An arginine, flanked by two prolines in a surface loop, is our landmark today. It belongs to the ferredoxin subunit of toluene 1,2-dioxygenase from Thermaceae, and our binder is an antibody Fv. Every structure and outcome you will see is computed, and nothing has been measured.

Here is the target: MWVPVARLEQFENGRLVVRVEGEKTPVLLLYTGEEVFAIADVCTHDKNPLSDGPLDLTPGAETIQCTRHGARFNLRTGKATLPAPRPVKVYPARLEDGQVWLEV

And here is the starting antibody: VH: EVQLVESGGGLVQPGGSLRLSCAASGFTLGKYLIHWVRQAPGQGLEWVAYILPEWDNISYADSVKGRFTISADTSKNTAYLQMNSLRAEDTAVYYCAREAEDDDPYLGLFVFDYWGQGTLVTVSS VL: DIQMTQSPSSLSASVGDRVTITCRASQSIDDDLAWYQQKPGKAPKLLIYSVDTLESGVPSRFSGSRSGTDFTLTISSLQPEDFATYYCQQWDSSTGGYTFGQGTKVEIK

Here is the predicted structure of the unmutated complex.
Amino acid sequence: MWVPVARLEQFENGRLVVRVEGEKTPVLLLYTGEEVFAIADVCTHDKNPLSDGPLDLTPGAETIQCTRHGARFNLRTGKATLPAPRPVKVYPARLEDGQVWLEV
Amino acid sequence: EVQLVESGGGLVQPGGSLRLSCAASGFTLGKYLIHWVRQAPGQGLEWVAYILPEWDNISYADSVKGRFTISADTSKNTAYLQMNSLRAEDTAVYYCAREAEDDDPYLGLFVFDYWGQGTLVTVSS
Amino acid sequence: DIQMTQSPSSLSASVGDRVTITCRASQSIDDDLAWYQQKPGKAPKLLIYSVDTLESGVPSRFSGSRSGTDFTLTISSLQPEDFATYYCQQWDSSTGGYTFGQGTKVEIK
Repeated sequence: MWVPVARLEQFENGRLVVRVEGEKTPVLLLYTGEEVFAIADVCTHDKNPLSDGPLDLTPGAETIQCTRHGARFNLRTGKATLPAPRPVKVYPARLEDGQVWLEV
Repeated sequence: EVQLVESGGGLVQPGGSLRLSCAASGFTLGKYLIHWVRQAPGQGLEWVAYILPEWDNISYADSVKGRFTISADTSKNTAYLQMNSLRAEDTAVYYCAREAEDDDPYLGLFVFDYWGQGTLVTVSS
Repeated sequence: DIQMTQSPSSLSASVGDRVTITCRASQSIDDDLAWYQQKPGKAPKLLIYSVDTLESGVPSRFSGSRSGTDFTLTISSLQPEDFATYYCQQWDSSTGGYTFGQGTKVEIK
């Protein structure tokens, strides 16, 4: 089910954290100027929010890094590096007429 | 019911090899962190390794790095521990254990909610 | 690496006694601390996780608490089935490793 969650005007420095009904954790939205990524705003290592983490936007290998212990999460697949043992949840996202939609 | 059943233990000489198996039932092994934890006779518990099979995420304790290899075959719902270059201090009961998850399957609790019965490995000349 | 030191190493107690077991971390850790019970010849059984949360089916006489780097398992009124060895376990968020205390054996007096 696709739900509207945000408008582009709400983003600050390409980032926005939203709460989605039915989801236990906030969702971090990341806008690159071309694409929106959406992931659960939680490091699977220590539950620290990912929202302030450094980004590497190398095309096809985009990641965000947890600031506490440095685990990185792939923005397309959710795949984690150590010390995080589990992937982060990735949400399908689309941008239409300035509106961000997530599939939940 | 959730079950884990270890096998493959036995007596082996120092420098030898053994392969342990952990057959899982009642859950999909590939979706959980599966651990090996060992206990030397009369001693406490020591974590050995884990695998998250679906993602091939693997970690080892320093004491076994380079000698042990954890793996899984999700089609058989089974995890394995290949133990090479065995030493006397590797003598232990080896338990397979499942890491508990929060209600959110992406968040672990970092504790072991189900354990097998253990399989004894004795390294002796 | 974080070391977990349990005390006492063993104790003798009677049915009905209040029993307290302490696990001290060598450094400050998060609330990812668990307690296990192990009887001879059996695998460990999870009692408590996240410092003070009882696993399903664990009797309410078991409780956990924390003061700084000291974590405590309490059995409010010891029962015959509680004679066992108890282990604390933590997860080291800096290394991704799992560490157990050395154990505390609770014996009948």

Numbering runs sequentially along each chain. I call antibody residues heavy or light; all others belong to the target.

Our arginine is Arg86. At the start, it forms salt bridges with heavy Glu99 and Glu101 and lies against heavy Leu33 and Leu52. Next door, Pro85 meets heavy Leu33, Tyr50 and Asn57. Heavy Trp55 reaches Lys79 and Pro87, heavy Tyr106 covers Pro87 through Lys89, and light Trp91 and Ser93 meet His45. Each mutant is made from the best design so far and compared with it.

## Heavy position 52

We begin with heavy Leu52→Ile, and computed binding goes down sharply. The leucine, in CDR-H2, rests against Arg86; with isoleucine, the antibody has no reliable predicted placement. These side chains are isomers, but isoleucine branches closer to the backbone, so I suspect that shape matters here. We keep leucine.

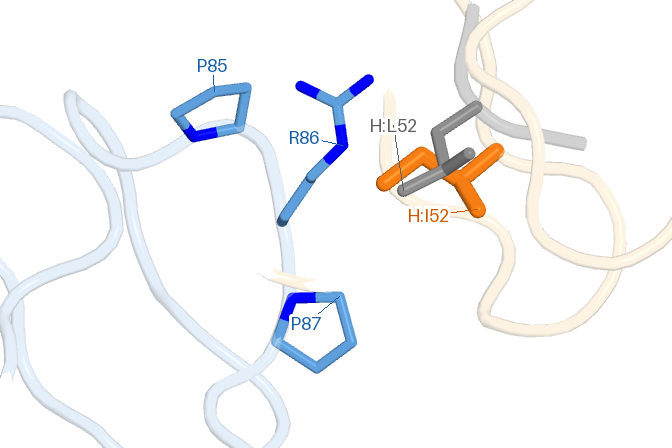
Heavy Leu52→Ile near Pro85, Arg86 and Pro87, with the old side chain gray, the new one orange and target residues blue. Only one of the repeated predictions is pictured each time, with dashes for its possible hydrogen bonds; some don't hold up in repeat predictions, and the text doesn't count them.

## Heavy positions 104 and 106

For heavy Asp104→Asn + heavy Tyr106→Trp, the predicted effect is positive. Both sit in CDR-H3. Where the aspartate only grazed Lys24, the asparagine settles against it. Tryptophan covers Pro87, Val88 and Lys89 as tyrosine did, and its larger ring may suit that stretch of hydrocarbon.

Elsewhere, heavy Asp102 gains a salt bridge with Lys47, heavy Leu107 reaches Thr44, and heavy Trp55 reaches Thr77. We cannot divide the credit between the mutations, and both go forward in the new best design so far.

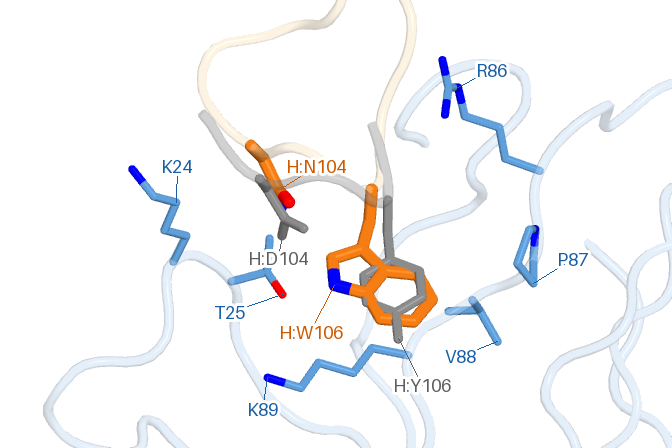
Heavy Asp104→Asn + heavy Tyr106→Trp with Lys24, Thr25 and Arg86 through Lys89.

## Heavy positions 105 and 108

Heavy Pro105→Ala + heavy Gly108→Leu is far inferior by the score. The proline has no consistent target contact, and the glycine just brushes Lys47 and Arg86. After the change, no convincing complex emerges. Proline restrains a backbone and glycine permits unusual turns, so either may be shaping CDR-H3. Neither mutation is kept.

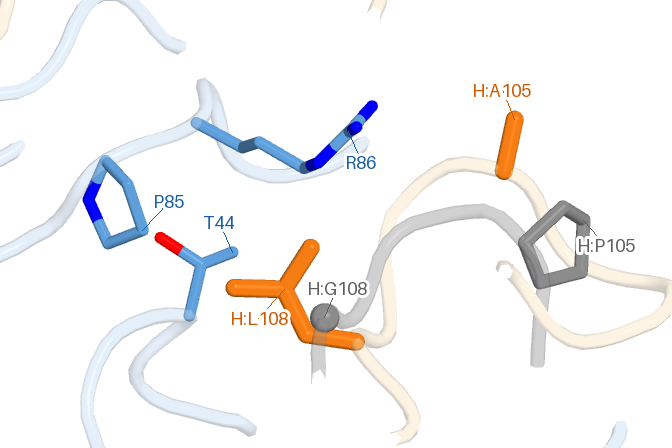
Heavy Pro105→Ala + heavy Gly108→Leu with Thr44, Pro85 and Arg86.

## Heavy position 52, with a ring

With heavy Leu52→Tyr, computed binding falls a long way. Once more we replace the leucine beside Arg86 and get no dependable docking. Aromatic rings can stack on arginine, but since isoleucine also fares poorly, the likelier reading is that this spot fits leucine's particular outline. Leucine stays.

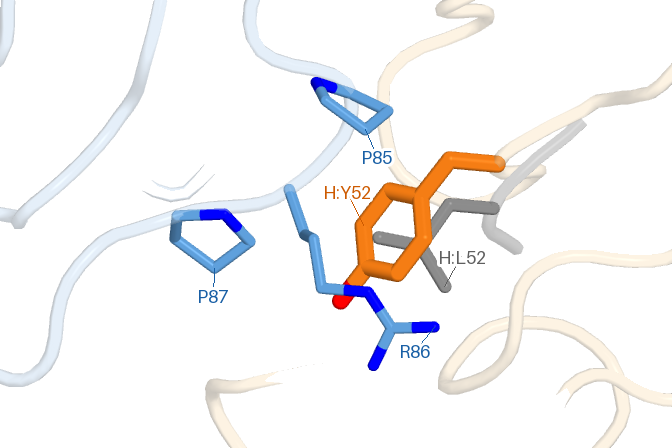
Heavy Leu52→Tyr beside Pro85, Arg86 and Pro87.

## Heavy position 110

Now take heavy Phe110→Asn, which is superior by the score. The phenylalanine, in CDR-H3, skims Thr44 and His45. The asparagine makes no lasting target contact, and heavy Trp55 loses its contact with Thr77. So the contacts don't explain the gain. Perhaps a smaller, polar residue lets the loop sit more comfortably. This becomes the best design so far.

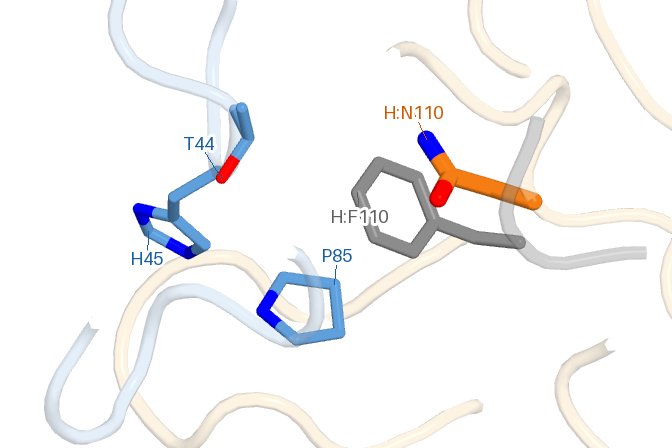
Heavy Phe110→Asn with Thr44, His45 and Pro85.

## Heavy position 33

The predicted effect of heavy Leu33→Met is strongly negative. Leucine, in CDR-H1, touches both Pro85 and Arg86, whereas methionine holds only Pro85. Both are hydrophobic, but the branched leucine seems better able to span the two neighbours than a slender, flexible chain. We retain it.

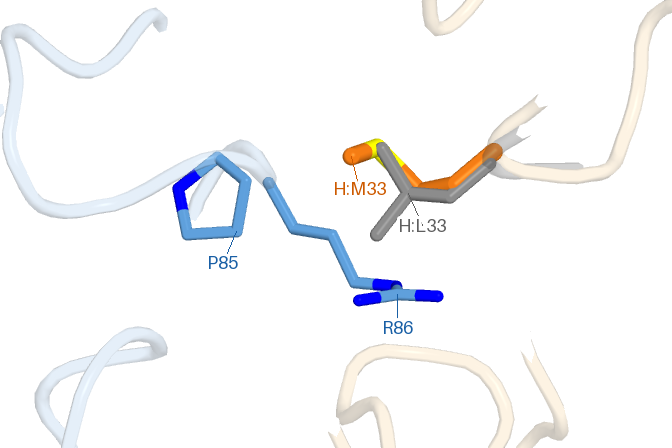
Heavy Leu33→Met facing Pro85 and Arg86.

## Heavy 33 and light 94

Combine heavy Leu33→Met + light Ser94→Asp, and computed binding drops steeply. We give up the leucine against Pro85 and Arg86 and add a charge in CDR-L3, where serine lightly touched His69. The resulting pose is too uncertain to read. Methionine is costly alone, so all we learn about the aspartate is that it offers no rescue. Both are dropped.

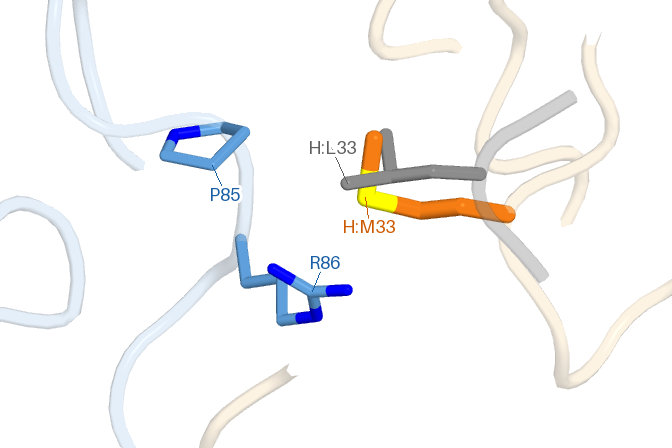
Heavy Leu33→Met alongside Pro85 and Arg86.

## Heavy position 52, revisited

Heavy Leu52→Ile returns on our updated background and is much inferior by the score. Leucine's contact with Arg86 again gives way to an unresolved complex. The changes we have made in CDR-H3 apparently do not relax the preference, and leucine remains.

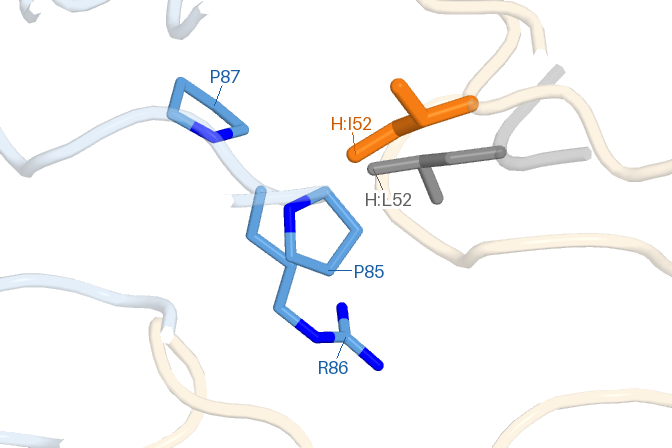
Heavy Leu52→Ile against Pro85, Arg86 and Pro87.

## Heavy 52 and light 93

For heavy Leu52→Ile + light Ser93→Gly, the predicted effect is large and negative. The original residues hold separate parts of the site: leucine lies on Arg86, while serine has a backbone hydrogen bond with His45. The mutant finds no trustworthy position. Glycine could in principle keep a backbone bond, but isoleucine alone is enough to account for this result, so we cannot judge it. We keep neither.

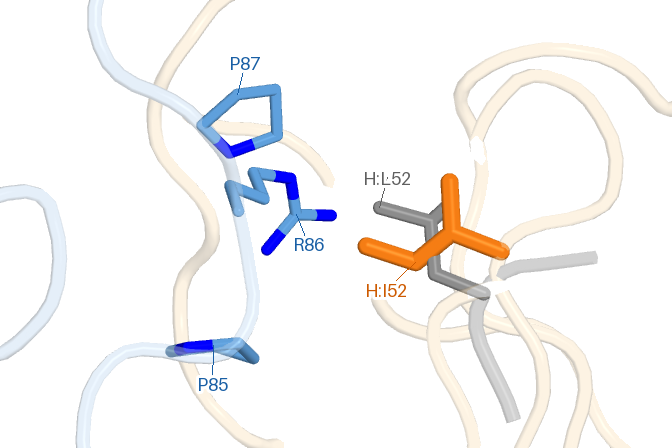
Heavy Leu52→Ile and the target's Pro85, Arg86 and Pro87.

## Heavy position 32

With heavy Tyr32→Gln, computed binding goes down. This CDR-H1 tyrosine has no regular contact with the target. Glutamine makes a glancing one with Arg86, but heavy Trp55 no longer lies against Lys79. The ring may be supporting the neighbouring loops, and we leave it in place.

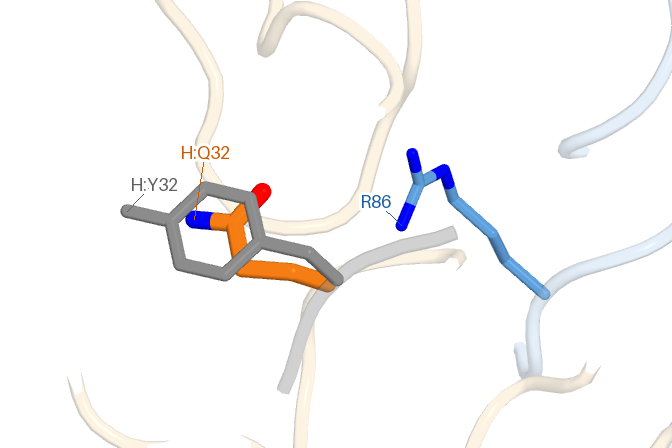
Heavy Tyr32→Gln near Arg86.

## Heavy 50 and light 30

Heavy Tyr50→Glu + light Asp30→Gly comes out far inferior by the score. The tyrosine, in CDR-H2, sits against Pro85, which glutamate hardly reaches. The aspartate, in CDR-L1, forms a salt bridge with Arg68 at this stage, and glycine offers no steady contact in its place. A charged group is a poor substitute for a ring against proline, but either loss could be responsible. The pair is set aside.

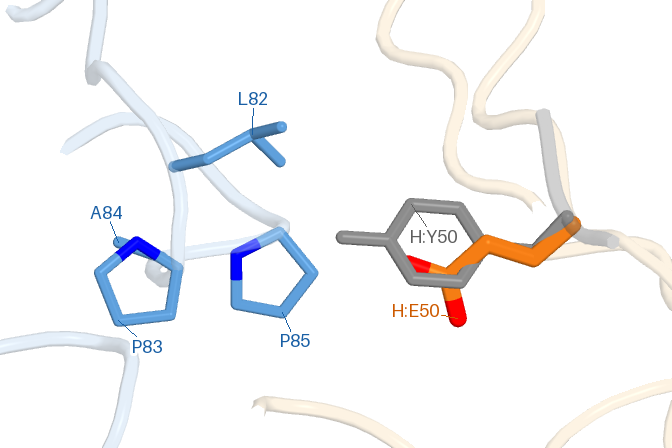
Heavy Tyr50→Glu with Leu82, Pro83, Ala84 and Pro85.

## Heavy position 109

Try heavy Leu109→Tyr, and computed binding declines heavily. This CDR-H3 leucine has no persistent target contact. Tyrosine brushes Lys47, and heavy Trp55 regains Thr77. Those additions don't explain the decline; possibly the larger ring disturbs the loop's own packing. We stay with leucine.

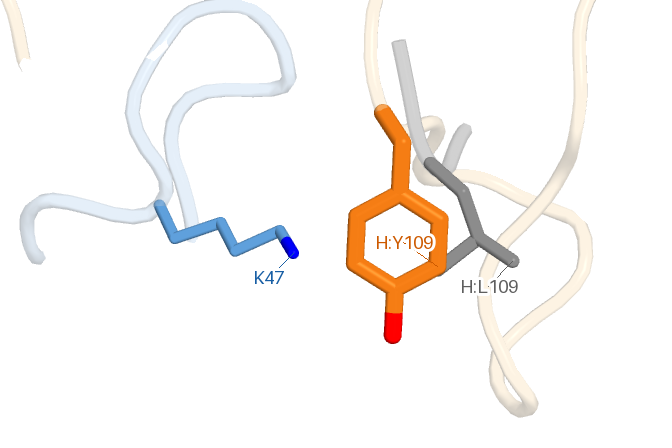
Heavy Leu109→Tyr near Lys47.

## Heavy 108 and light 93

Heavy Gly108→Arg + light Ser93→Leu has a strongly negative predicted effect. Glycine sits just within reach of Lys47 and Arg86, serine has its backbone bond with His45, and the mutant yields no credible arrangement. As with leucine at heavy 108, there may be too little room, and arginine also brings positive charge toward two positive residues. Still, neither mutation is tested alone, and neither goes forward.

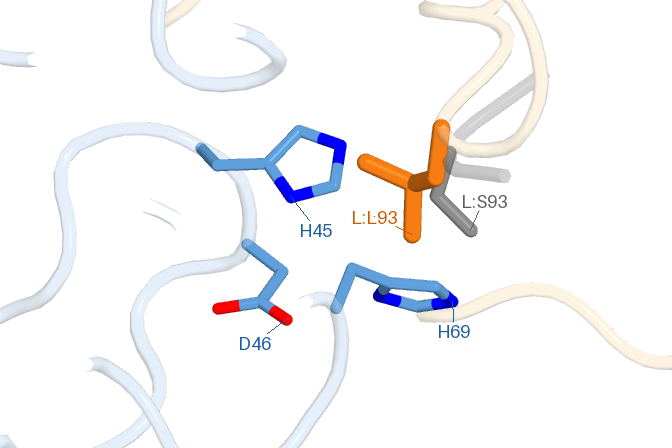
Light Ser93→Leu with His45, Asp46 and His69.

## Heavy 59 and light 95

With heavy Ser59→Asp + light Thr95→Ser, computed binding goes up. In CDR-H2, the serine's faint touch on Leu82 becomes a fuller contact with aspartate. In CDR-L3, shrinking threonine to serine removes a marginal contact with Pro83. Aspartate is no obvious partner for leucine, so the chemistry gives us little explanation, and either mutation may contribute. Both enter the best design so far.

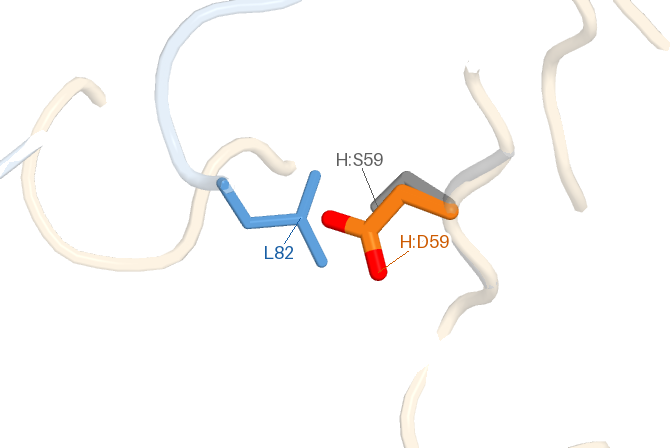
Heavy Ser59→Asp beside Leu82.

## Heavy positions 52 and 109

Next, heavy Leu52→Ile + heavy Leu109→Tyr is inferior by the score, and by a wide margin. One leucine lies against Arg86, the other has no stable target contact, and replacing both leaves the binding mode undetermined. Each mutation was unfavorable alone, and nothing suggests that they compensate for each other. Both leucines stay.

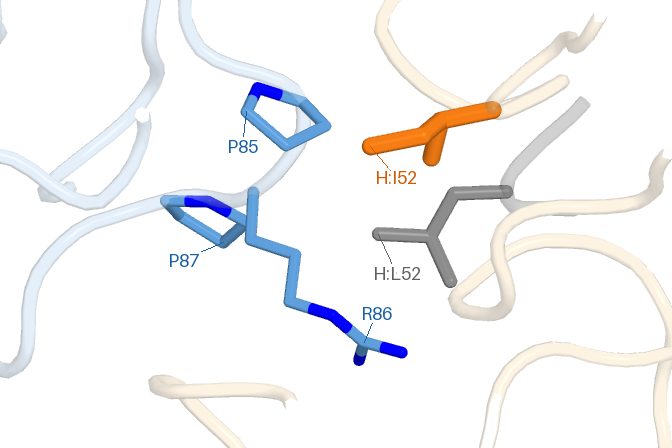
Heavy Leu52→Ile next to Pro85, Arg86 and Pro87.

## Heavy positions 99 and 109

The predicted effect of heavy Glu99→Asp + heavy Leu109→Tyr is negative. Although one carbon shorter, aspartate preserves the salt bridge from CDR-H3 to Arg86. Tyrosine again grazes Lys47, and heavy Gly108 gains a backbone hydrogen bond with that lysine. The loss is milder than for tyrosine alone, but the background has changed too, so we cannot confidently credit the aspartate. We adopt neither.

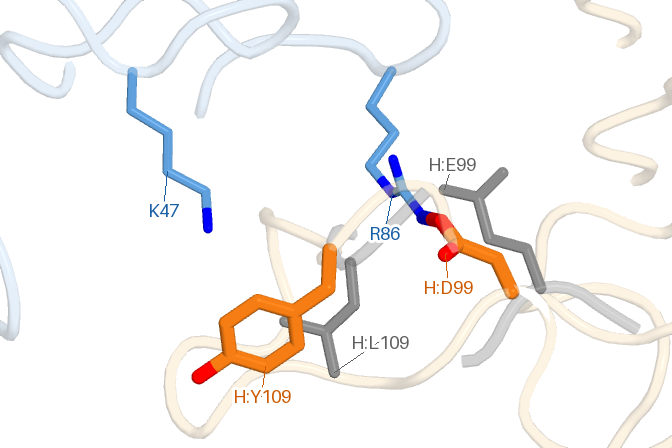
Heavy Glu99→Asp + heavy Leu109→Tyr with Lys47 and Arg86.

## Heavy positions 59 and 109

For heavy Asp59→Ser + heavy Leu109→Tyr, computed binding goes down a great deal. The restored serine rests against Leu82 just as aspartate did, so that contact does not require aspartate. Tyrosine skims Lys47, and light Asp92 gains a hydrogen bond with His69. Again the contacts don't account for the loss. Given its history, tyrosine is my suspect, though the reversion may contribute. Both are discarded.

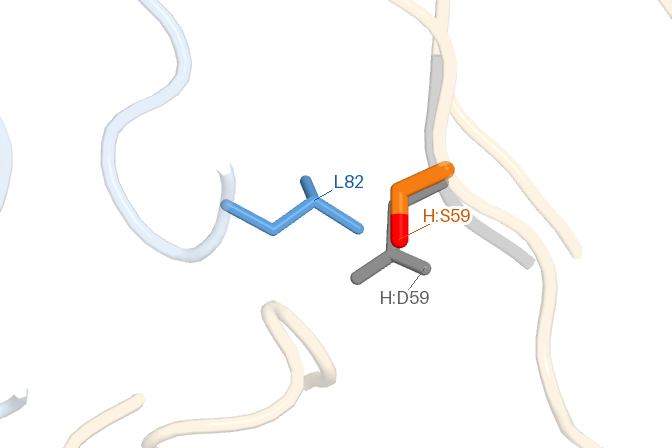
Heavy Asp59→Ser near Leu82.

## What this target wants

Our overall best carries heavy Ser59→Asp + heavy Asp104→Asn + heavy Tyr106→Trp + heavy Phe110→Asn + light Thr95→Ser. It is far superior to the start by the score, with moderate confidence in its predicted interface.

Here is its sequence: VH: EVQLVESGGGLVQPGGSLRLSCAASGFTLGKYLIHWVRQAPGQGLEWVAYILPEWDNIDYADSVKGRFTISADTSKNTAYLQMNSLRAEDTAVYYCAREAEDDNPWLGLNVFDYWGQGTLVTVSS VL: DIQMTQSPSSLSASVGDRVTITCRASQSIDDDLAWYQQKPGKAPKLLIYSVDTLESGVPSRFSGSRSGTDFTLTISSLQPEDFATYYCQQWDSSSGGYTFGQGTKVEIK

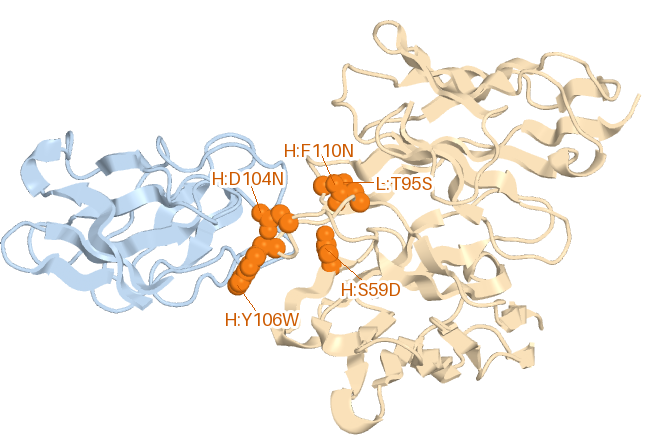
The whole final complex, with the target pale blue, the binder pale orange and side chains that differ from the start as orange spheres.

So what do the predictions favor? Above all, a close fit around Pro85 and Arg86. That means leucine at heavy 33 and heavy 52, where even similar hydrophobic residues fare badly. The best design also keeps the ring of heavy Tyr50 and a hydrogen bond from heavy Asn57 at Pro85, and an acid at heavy 99 for Arg86.

Around that centre, the favored design places tryptophans on broad surfaces: heavy 55 on Lys79 and Pro87, heavy 106 on Pro87 through Lys89, and light 91 on His45, beside the small light Ser93. Heavy Leu107 covers Val42, Thr44 and Lys47. Polar residues line the edges, with heavy Asp102 at Lys47, heavy Asp103 and Asn104 at Lys24, and heavy Asp59 at Leu82.

The predictions also care about residues that hardly meet the target. They prefer asparagine to phenylalanine at heavy 110 and tyrosine to glutamine at heavy 32. They argue against tyrosine at heavy 109 and, on the evidence of paired mutations only, against bulk at heavy 108. For this target, preserve the fit around the arginine, and don't assume that an added contact means better predicted binding.